The target is a DUF4258 domain-containing protein from Pseudanabaena.

Target sequence: MTLGKHEIKGITLKQIKPLPASTFEKLMVEAGYFRSGSAPTFQGRWFVYFVHSSFGRVEAVYSPDKKVVITAYHPD

Starting nanobody, numbered sequentially along the chain: QVQLVESGGGLVQAGGSLRLSCAASGNIRNVFNRGWYRQTPGSQRELVATIAYYNGKIAGNTNYVDSVKGRFTISGDNAKNTVYLQMSSLKPEDTAVYYCNLLAESEEGGEDYEYWGQGTQVTVSS

Predicted starting complex, target first:
Amino acid sequence: MTLGKHEIKGITLKQIKPLPASTFEKLMVEAGYFRSGSAPTFQGRWFVYFVHSSFGRVEAVYSPDKKVVITAYHPD
Amino acid sequence: QVQLVESGGGLVQAGGSLRLSCAASGNIRNVFNRGWYRQTPGSQRELVATIAYYNGKIAGNTNYVDSVKGRFTISGDNAKNTVYLQMSSLKPEDTAVYYCNLLAESEEGGEDYEYWGQGTQVTVSS
Repeated sequence: MTLGKHEIKGITLKQIKPLPASTFEKLMVEAGYFRSGSAPTFQGRWFVYFVHSSFGRVEAVYSPDKKVVITAYHPD
Repeated sequence: QVQLVESGGGLVQAGGSLRLSCAASGNIRNVFNRGWYRQTPGSQRELVATIAYYNGKIAGNTNYVDSVKGRFTISGDNAKNTVYLQMSSLKPEDTAVYYCNLLAESEEGGEDYEYWGQGTQVTVSS
């Protein structure tokens, strides 16, 4: 299962529209990812960063209110 | 506004055990994870162990640096806002200042912010 065009290693998603950030965060933690930070980006959105010891880094883009995940991907 | 206080450090002989505690207080919001780091003079602070939070509570997922796997255990108590590092089979190379760390949303900007304790000395004699 993918999020938009991207596949996140260790996660199985059913298609959810919109994808709640709380749901995404639960899946990331359950898969062994650790949140490593966040930063503001264009148009009030947020980068939110995750790291996994085996699967590497994930960069997610959250809505301005941080309630919805717009996209997520392995940046490498 | 968020304060982290480590305790439980000290002097111990090789092969011994210590339990470190890190109590968090203040206006804590949406914790993402907590951890323990250590530092020796002349070196950068290194990660020792982390524990993940979800929805403000410990999620149970942990990660350790290879050199402490099987010897150290990170755990926590949500009711006390406290995380622990149980250290067993201690070696002289474990001698360091141990810092606890907390990653959470800041009150002002909503960005992730790292909070640090003042450190507690652990000394392992041979």

The structures and binding effects that follow, however plausible, are computed predictions and not measurements.

The first variant combines F32Y, E111D and D112Q. The binder's Phe32, in CDR1, rests against the target's Arg35. In CDR3, Glu111 lies against the target's Pro40 and Trp46, while Asp112 forms a salt bridge with Arg35, touches Gly37 and hydrogen-bonds to Ser38. When these swaps are introduced into the starting design, predicted binding is greatly weakened. No reliable bound arrangement emerges. Glutamine lacks the charge for the salt bridge, which may matter, but the three swaps cannot be judged separately.

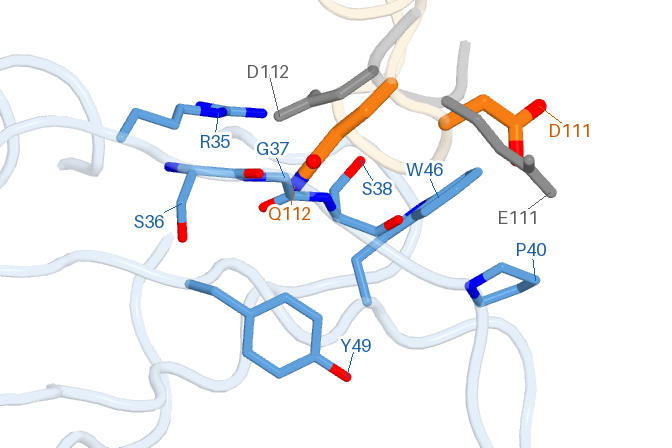
D112Q and E111D, overlaid on the earlier design's pose, with old side chains in gray, new ones in orange and target residues, including Arg35, Ser38, Pro40 and Trp46, in blue. The close-ups each come from a single predicted structure, whose polar contacts are dashed; the text counts only contacts that most of the models share.

Consider N30R, in CDR1, where the binder's Asn30 has no lasting contact with the target. It helps predicted binding, and this variant becomes the best design so far. Arg30 forms a salt bridge with Glu25 on a target helix. The new ion pair apparently outweighs both the nearby positive charge of the target's Arg35 and the loss of some CDR3 contacts, including a salt bridge from the binder's Glu105 to the target's Lys66.

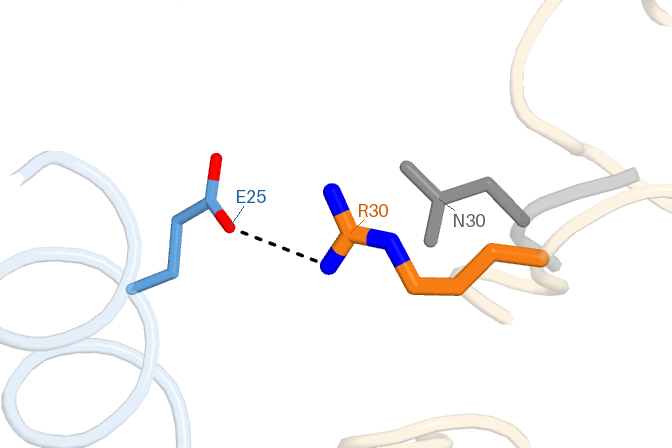
N30R, shown with the target's Glu25.

The next variant carries F32I, I51F and G109S. The binder's Phe32 leans on the target's Arg35, Ile51 in CDR2 grazes the target's Phe34, and the backbone of Gly109 in CDR3 hydrogen-bonds to the target's Lys66. Set against the best design so far, this variant is predicted to be a much weaker binder. Its placement on the target is uncertain. Losing an aromatic ring, adding bulk and restricting a flexible glycine are all possible causes.

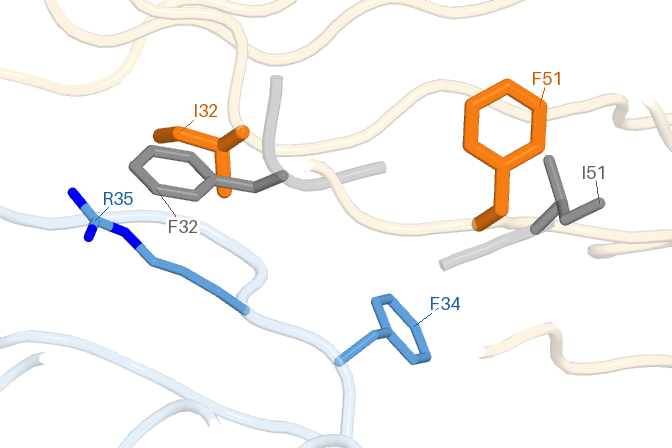
F32I and I51F, shown with the target's Phe34 and Arg35.

F32E changes only the binder ring that lies against the target's Arg35. In comparison to the best design so far, the binder carrying it shows a large loss of predicted affinity. It finds no dependable binding position, although glutamate might seem a natural partner for arginine. The likely lesson is that this spot needs the broad, nonpolar face of phenylalanine, which may also support the shape of CDR1, more than it needs an opposite charge.

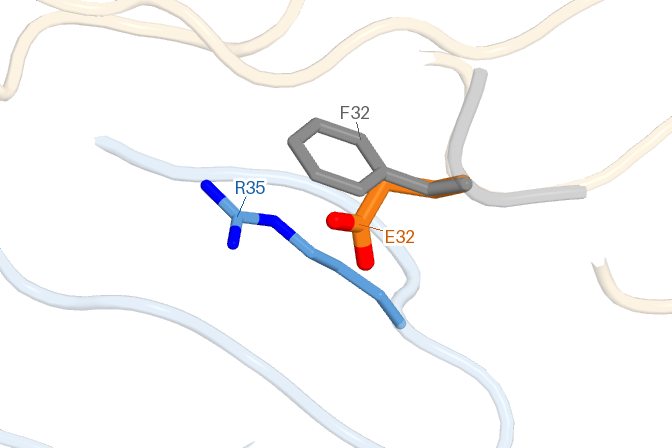
F32E, overlaid on the earlier design's pose, with the target's Arg35.

In CDR2, the binder's Tyr53 only brushes the target's Val29. Here Y53L is evaluated, and the resulting binder is predicted to be about as tight as the best design so far. Leucine brushes Val29 too, suggesting that the ring contributes little at this edge. The CDR3 contacts lost with N30R return without a clear benefit, and the swap is not kept.

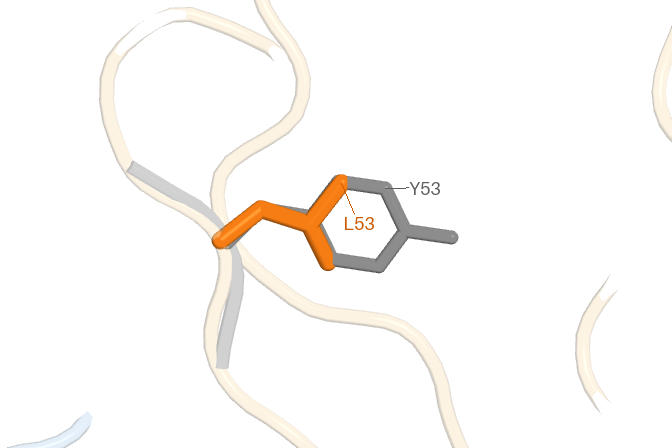
Y53L, with no target residue near enough to be drawn.

F32T, G110N and D112P come together. The binder's Phe32 and Asp112 both engage the target's Arg35, Asp112 also bonds to Ser38, and the backbone of Gly110 hydrogen-bonds to the target's Lys66. When this combination is modeled, it appears to impair binding severely. No trustworthy complex results. Proline has neither a carboxylate nor a backbone NH, so it cannot reproduce the bonding of aspartate, though the other swaps may be harmful too.

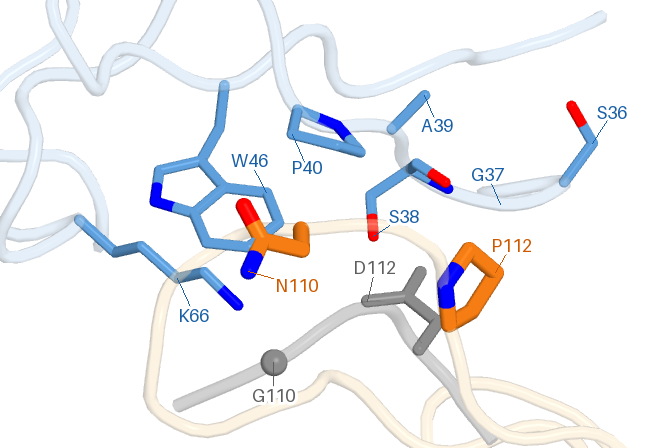
D112P and G110N, overlaid on the earlier design's pose, with target residues including Ser38, Trp46 and Lys66.

Another variant joins F32Y, L103Y and E111D. The binder's Phe32 touches the target's Arg35, Leu103 in CDR3 covers Arg35 and Ser36, and Glu111 now lies against Ala39 and Pro40. When these swaps enter the best design so far, predicted binding is sharply weakened. Both tyrosines keep the old contacts and add hydrogen bonds, Tyr32 to Arg35 and Tyr103 to the backbone of the target's Gly37. However, the shorter Asp111 only skims the target's Trp46 and Lys66, and Asp112 loses its Gly37 contact and its backbone bond to Ser38. New hydrogen bonds, it seems, need not make up for a disturbed CDR3.

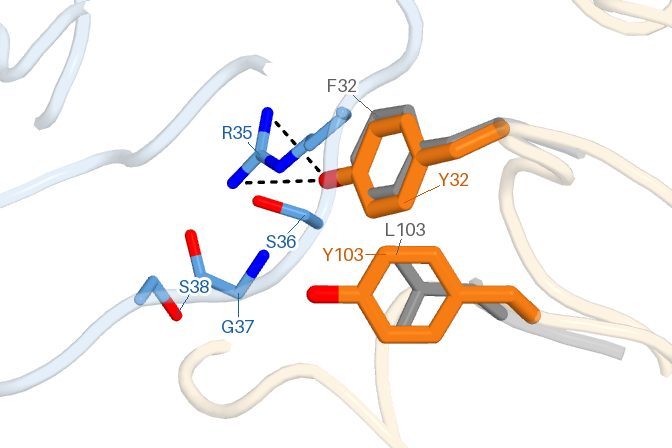
L103Y and F32Y, shown with the target's Arg35, Ser36, Gly37 and Ser38.

Now take R30Y, L103Q and G109L. The binder's Arg30 pairs with the target's Glu25, Leu103 sits against Arg35 and Ser36, and Gly109 bonds through its backbone to Lys66. Together the swaps badly hurt predicted binding. Tyr30 has no stable partner, while Gln103 and Leu109 make only glancing contact with the target's Arg35 and Trp46, respectively. Elsewhere, the binder's Asn61 shifts from the target's Val29 to Tyr33 and Phe34, Glu105 pairs with Arg35, and Glu111 and Asp112 lose contacts. The interface appears to rearrange, with no single swap identifiable as the cause.

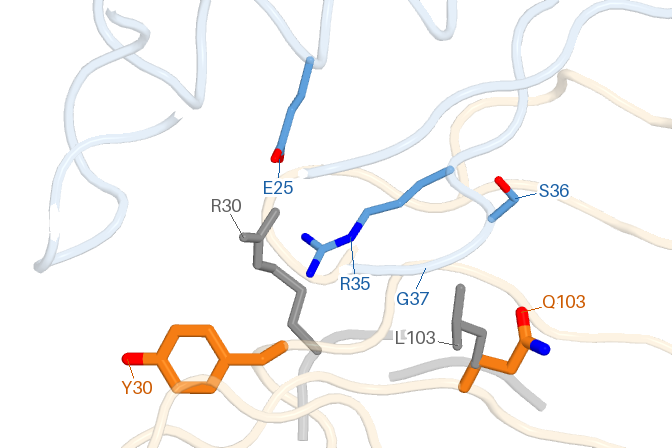
L103Q and R30Y, shown with target residues including Glu25, Arg35 and Ser36.

L103I replaces the binder's leucine beside the target's Arg35 and Ser36 with its isomer. This variant, set against the best design so far, is a far weaker binder in the prediction. Ile103 scarcely reaches either residue, and the salt bridge from Arg30 to the target's Glu25 disappears, although the binder's Asn63 gains a hydrogen bond to the target's Ser53. Isoleucine branches closer to the backbone than leucine, so the fit here probably depends on shape as well as hydrophobicity.

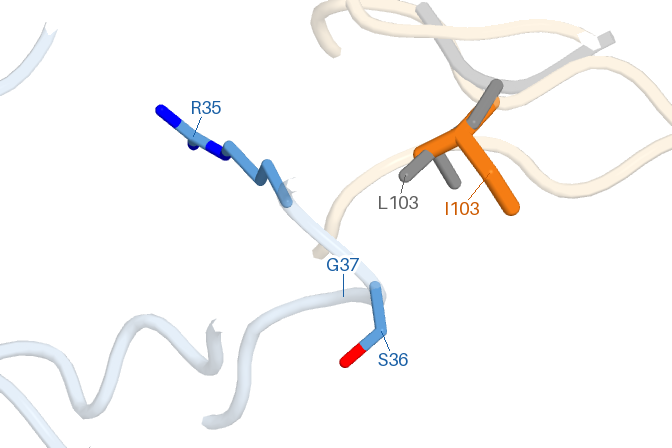
L103I, shown with the target's Arg35, Ser36 and Gly37.

A104G, E111Q and E114D all fall in CDR3. Of the original residues, only Glu111 keeps contact with the target, at Ala39 and Pro40. In comparison to the best design so far, this binder shows a gain in predicted affinity, and all three swaps are carried forward. Gln111 nestles against the target's Pro40 and Trp46, while Gly104 and Asp114 make no persistent contact. Glu105 regains its salt bridge to the target's Lys66, and Asp112 recovers a bond to the Ser38 backbone. Glutamine keeps the length of glutamate without its charge, which may suit this largely nonpolar patch, but the other swaps could equally help by reshaping the loop.

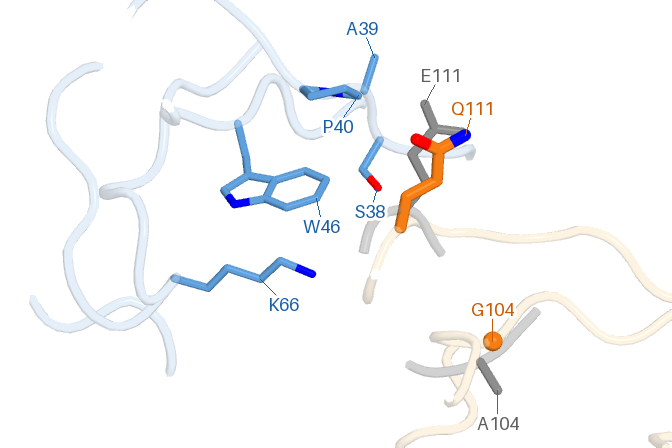
E111Q and A104G, shown with target residues including Ala39, Pro40 and Trp46.

The binder's Ser106, also in CDR3, has no regular partner on the target. With S106D under evaluation, the resulting binder is expected to be about as tight as the best design so far. Asp106 finds no partner either, so its charge presumably has little to act on. Serine stays.

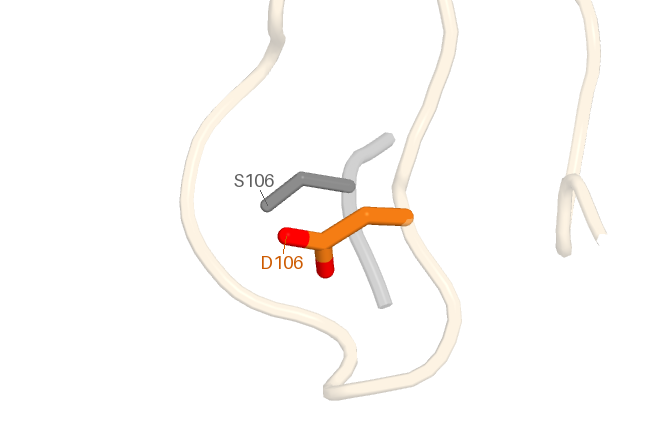
S106D, with no target residue close enough to appear.

F32Q, N33V and T50I alter neighboring contacts along one target strand. The binder's Phe32 lies against the target's Arg35, Asn33 hydrogen-bonds to that residue's backbone, and Thr50 in CDR2 touches the target's Phe34. Modeled together, these swaps appear to impair binding greatly. The bound arrangement is left unresolved. Valine has no side-chain group for hydrogen bonding, the ring at 32 is gone, and isoleucine may crowd Phe34, so any of them could contribute.

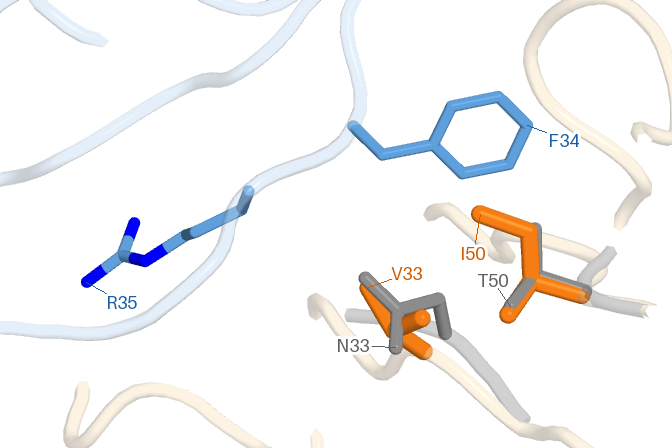
N33V and T50I, overlaid on the earlier design's pose, with the target's Phe34 and Arg35.

D112S changes only the binder aspartate that pairs with the target's Arg35, touches Gly37 and hydrogen-bonds to Ser38. When it is introduced into the best design so far, predicted binding is drastically weakened. No convincing docked structure remains. Serine can form hydrogen bonds, but it is shorter and neutral. Since the variants with glutamine or proline here also fared poorly, the carboxylate probably serves as an anchor, engaging Arg35 and Ser38 at once.

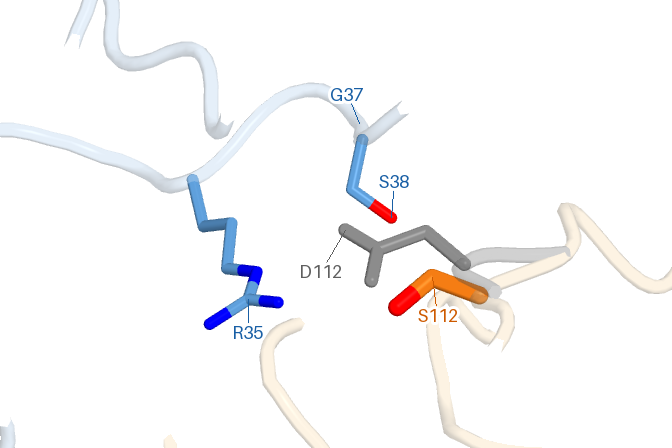
D112S, overlaid on the earlier design's pose, with the target's Arg35, Gly37 and Ser38.

Turn to G56N, in CDR2, where the binder's glycine makes no sustained target contact. It helps predicted binding, and this variant becomes the best design so far. Asn56 makes no such contact either, and Asp112 even loses its bond to the backbone of the target's Ser38. The contacts do not explain the gain, though an effect on loop conformation is possible.

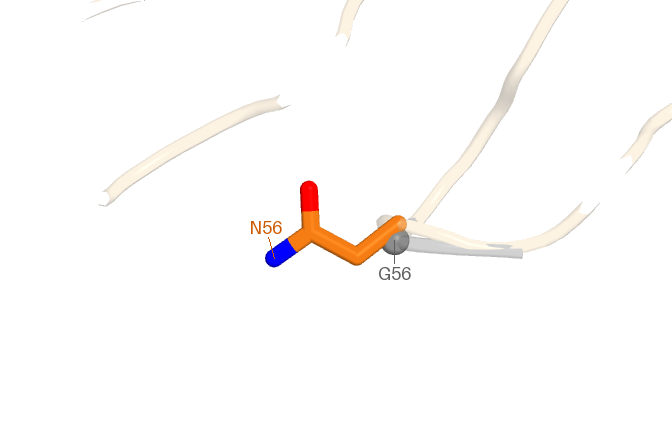
G56N, with no target residue within drawing distance.

Q111I replaces the binder glutamine that rests on the target's Pro40 and Trp46. Set against the best design so far, the variant is predicted to be a weaker binder. Ile111 keeps Trp46 but loses Pro40, while Asp112 regains its bond to the Ser38 backbone. Aspartate at 111 also failed to hold Pro40, so a longer, unbranched stem may matter more here than hydrophobicity. Glutamine is retained.

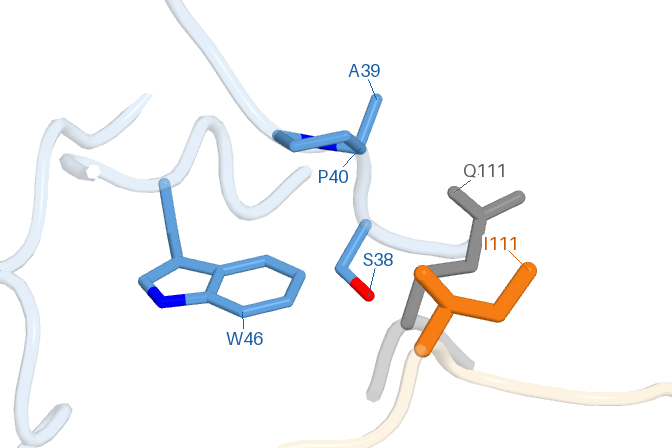
Q111I, shown with target residues including Pro40 and Trp46.

A52T enlarges a small CDR2 residue of the binder that sits against the target's Phe34. In comparison to the best design so far, this binder shows a large loss of predicted affinity. Thr52 touches both Val29 and Phe34 of the target, but the binder's Tyr54 loses its hydrogen bond to the Ser22 backbone and its contact with Glu25. The extra bulk probably pushes CDR2 away from the target helix, so alanine stays.

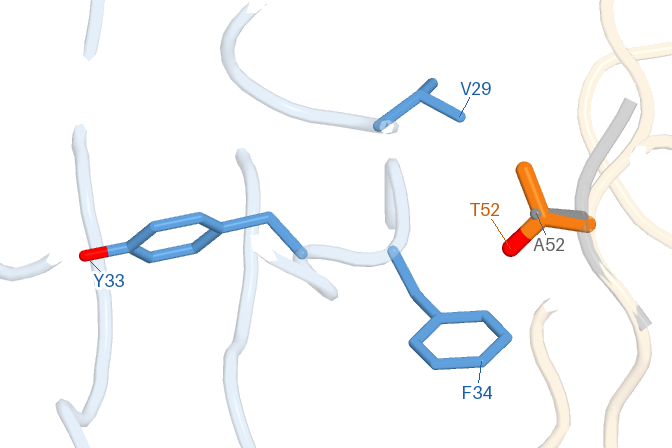
A52T, shown with the target's Val29, Tyr33 and Phe34.

The best design overall carries N30R, G56N, A104G, E111Q and E114D. It is predicted to bind far better than the starting nanobody, and its interface is modeled with confidence.

Final sequence: QVQLVESGGGLVQAGGSLRLSCAASGNIRRVFNRGWYRQTPGSQRELVATIAYYNNKIAGNTNYVDSVKGRFTISGDNAKNTVYLQMSSLKPEDTAVYYCNLLGESEEGGQDYDYWGQGTQVTVSS

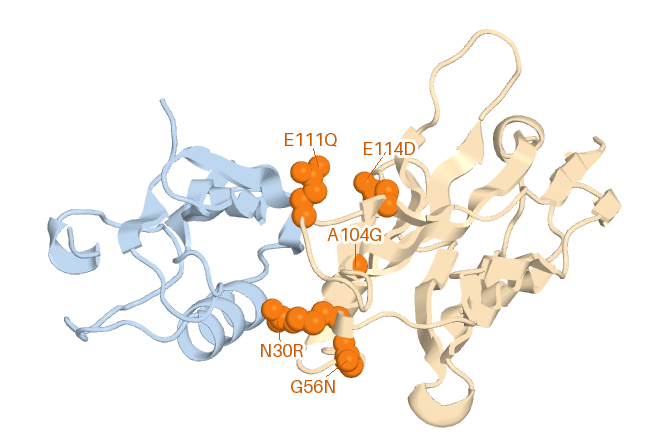
The final complex, with the target in pale blue, the binder in pale orange and side chains that differ from the start as orange spheres.

The predictions favor a binder built around the target strand running from Phe34 to Pro40, with Arg35 at its center. They favor aspartate at binder position 112 for Arg35 and Ser38, phenylalanine at 32 and leucine at 103 against Arg35, and the backbone hydrogen bond from Asn33. The target's Phe34 is met by the binder's Thr50, Ala52 and Asn63, with position 52 best kept small. Along the target helix, the favored design uses a positive charge at 30 for Glu25, Tyr54 for Ser22, Glu25 and Lys26, and Asn61 for the Val29 backbone. In CDR3, it places a long side chain such as glutamine at 111 across the target's Pro40 and Trp46, while Glu105 and the Gly110 backbone hold Lys66.

Binder positions 53 and 106 tolerate the swaps tried, and asparagine at 56 is favored for reasons the contacts leave open. The predictions argue against removing the charge at 112, trading the ring at 32 for an acid, or placing side chains that branch near the backbone at 52, 103 or 111.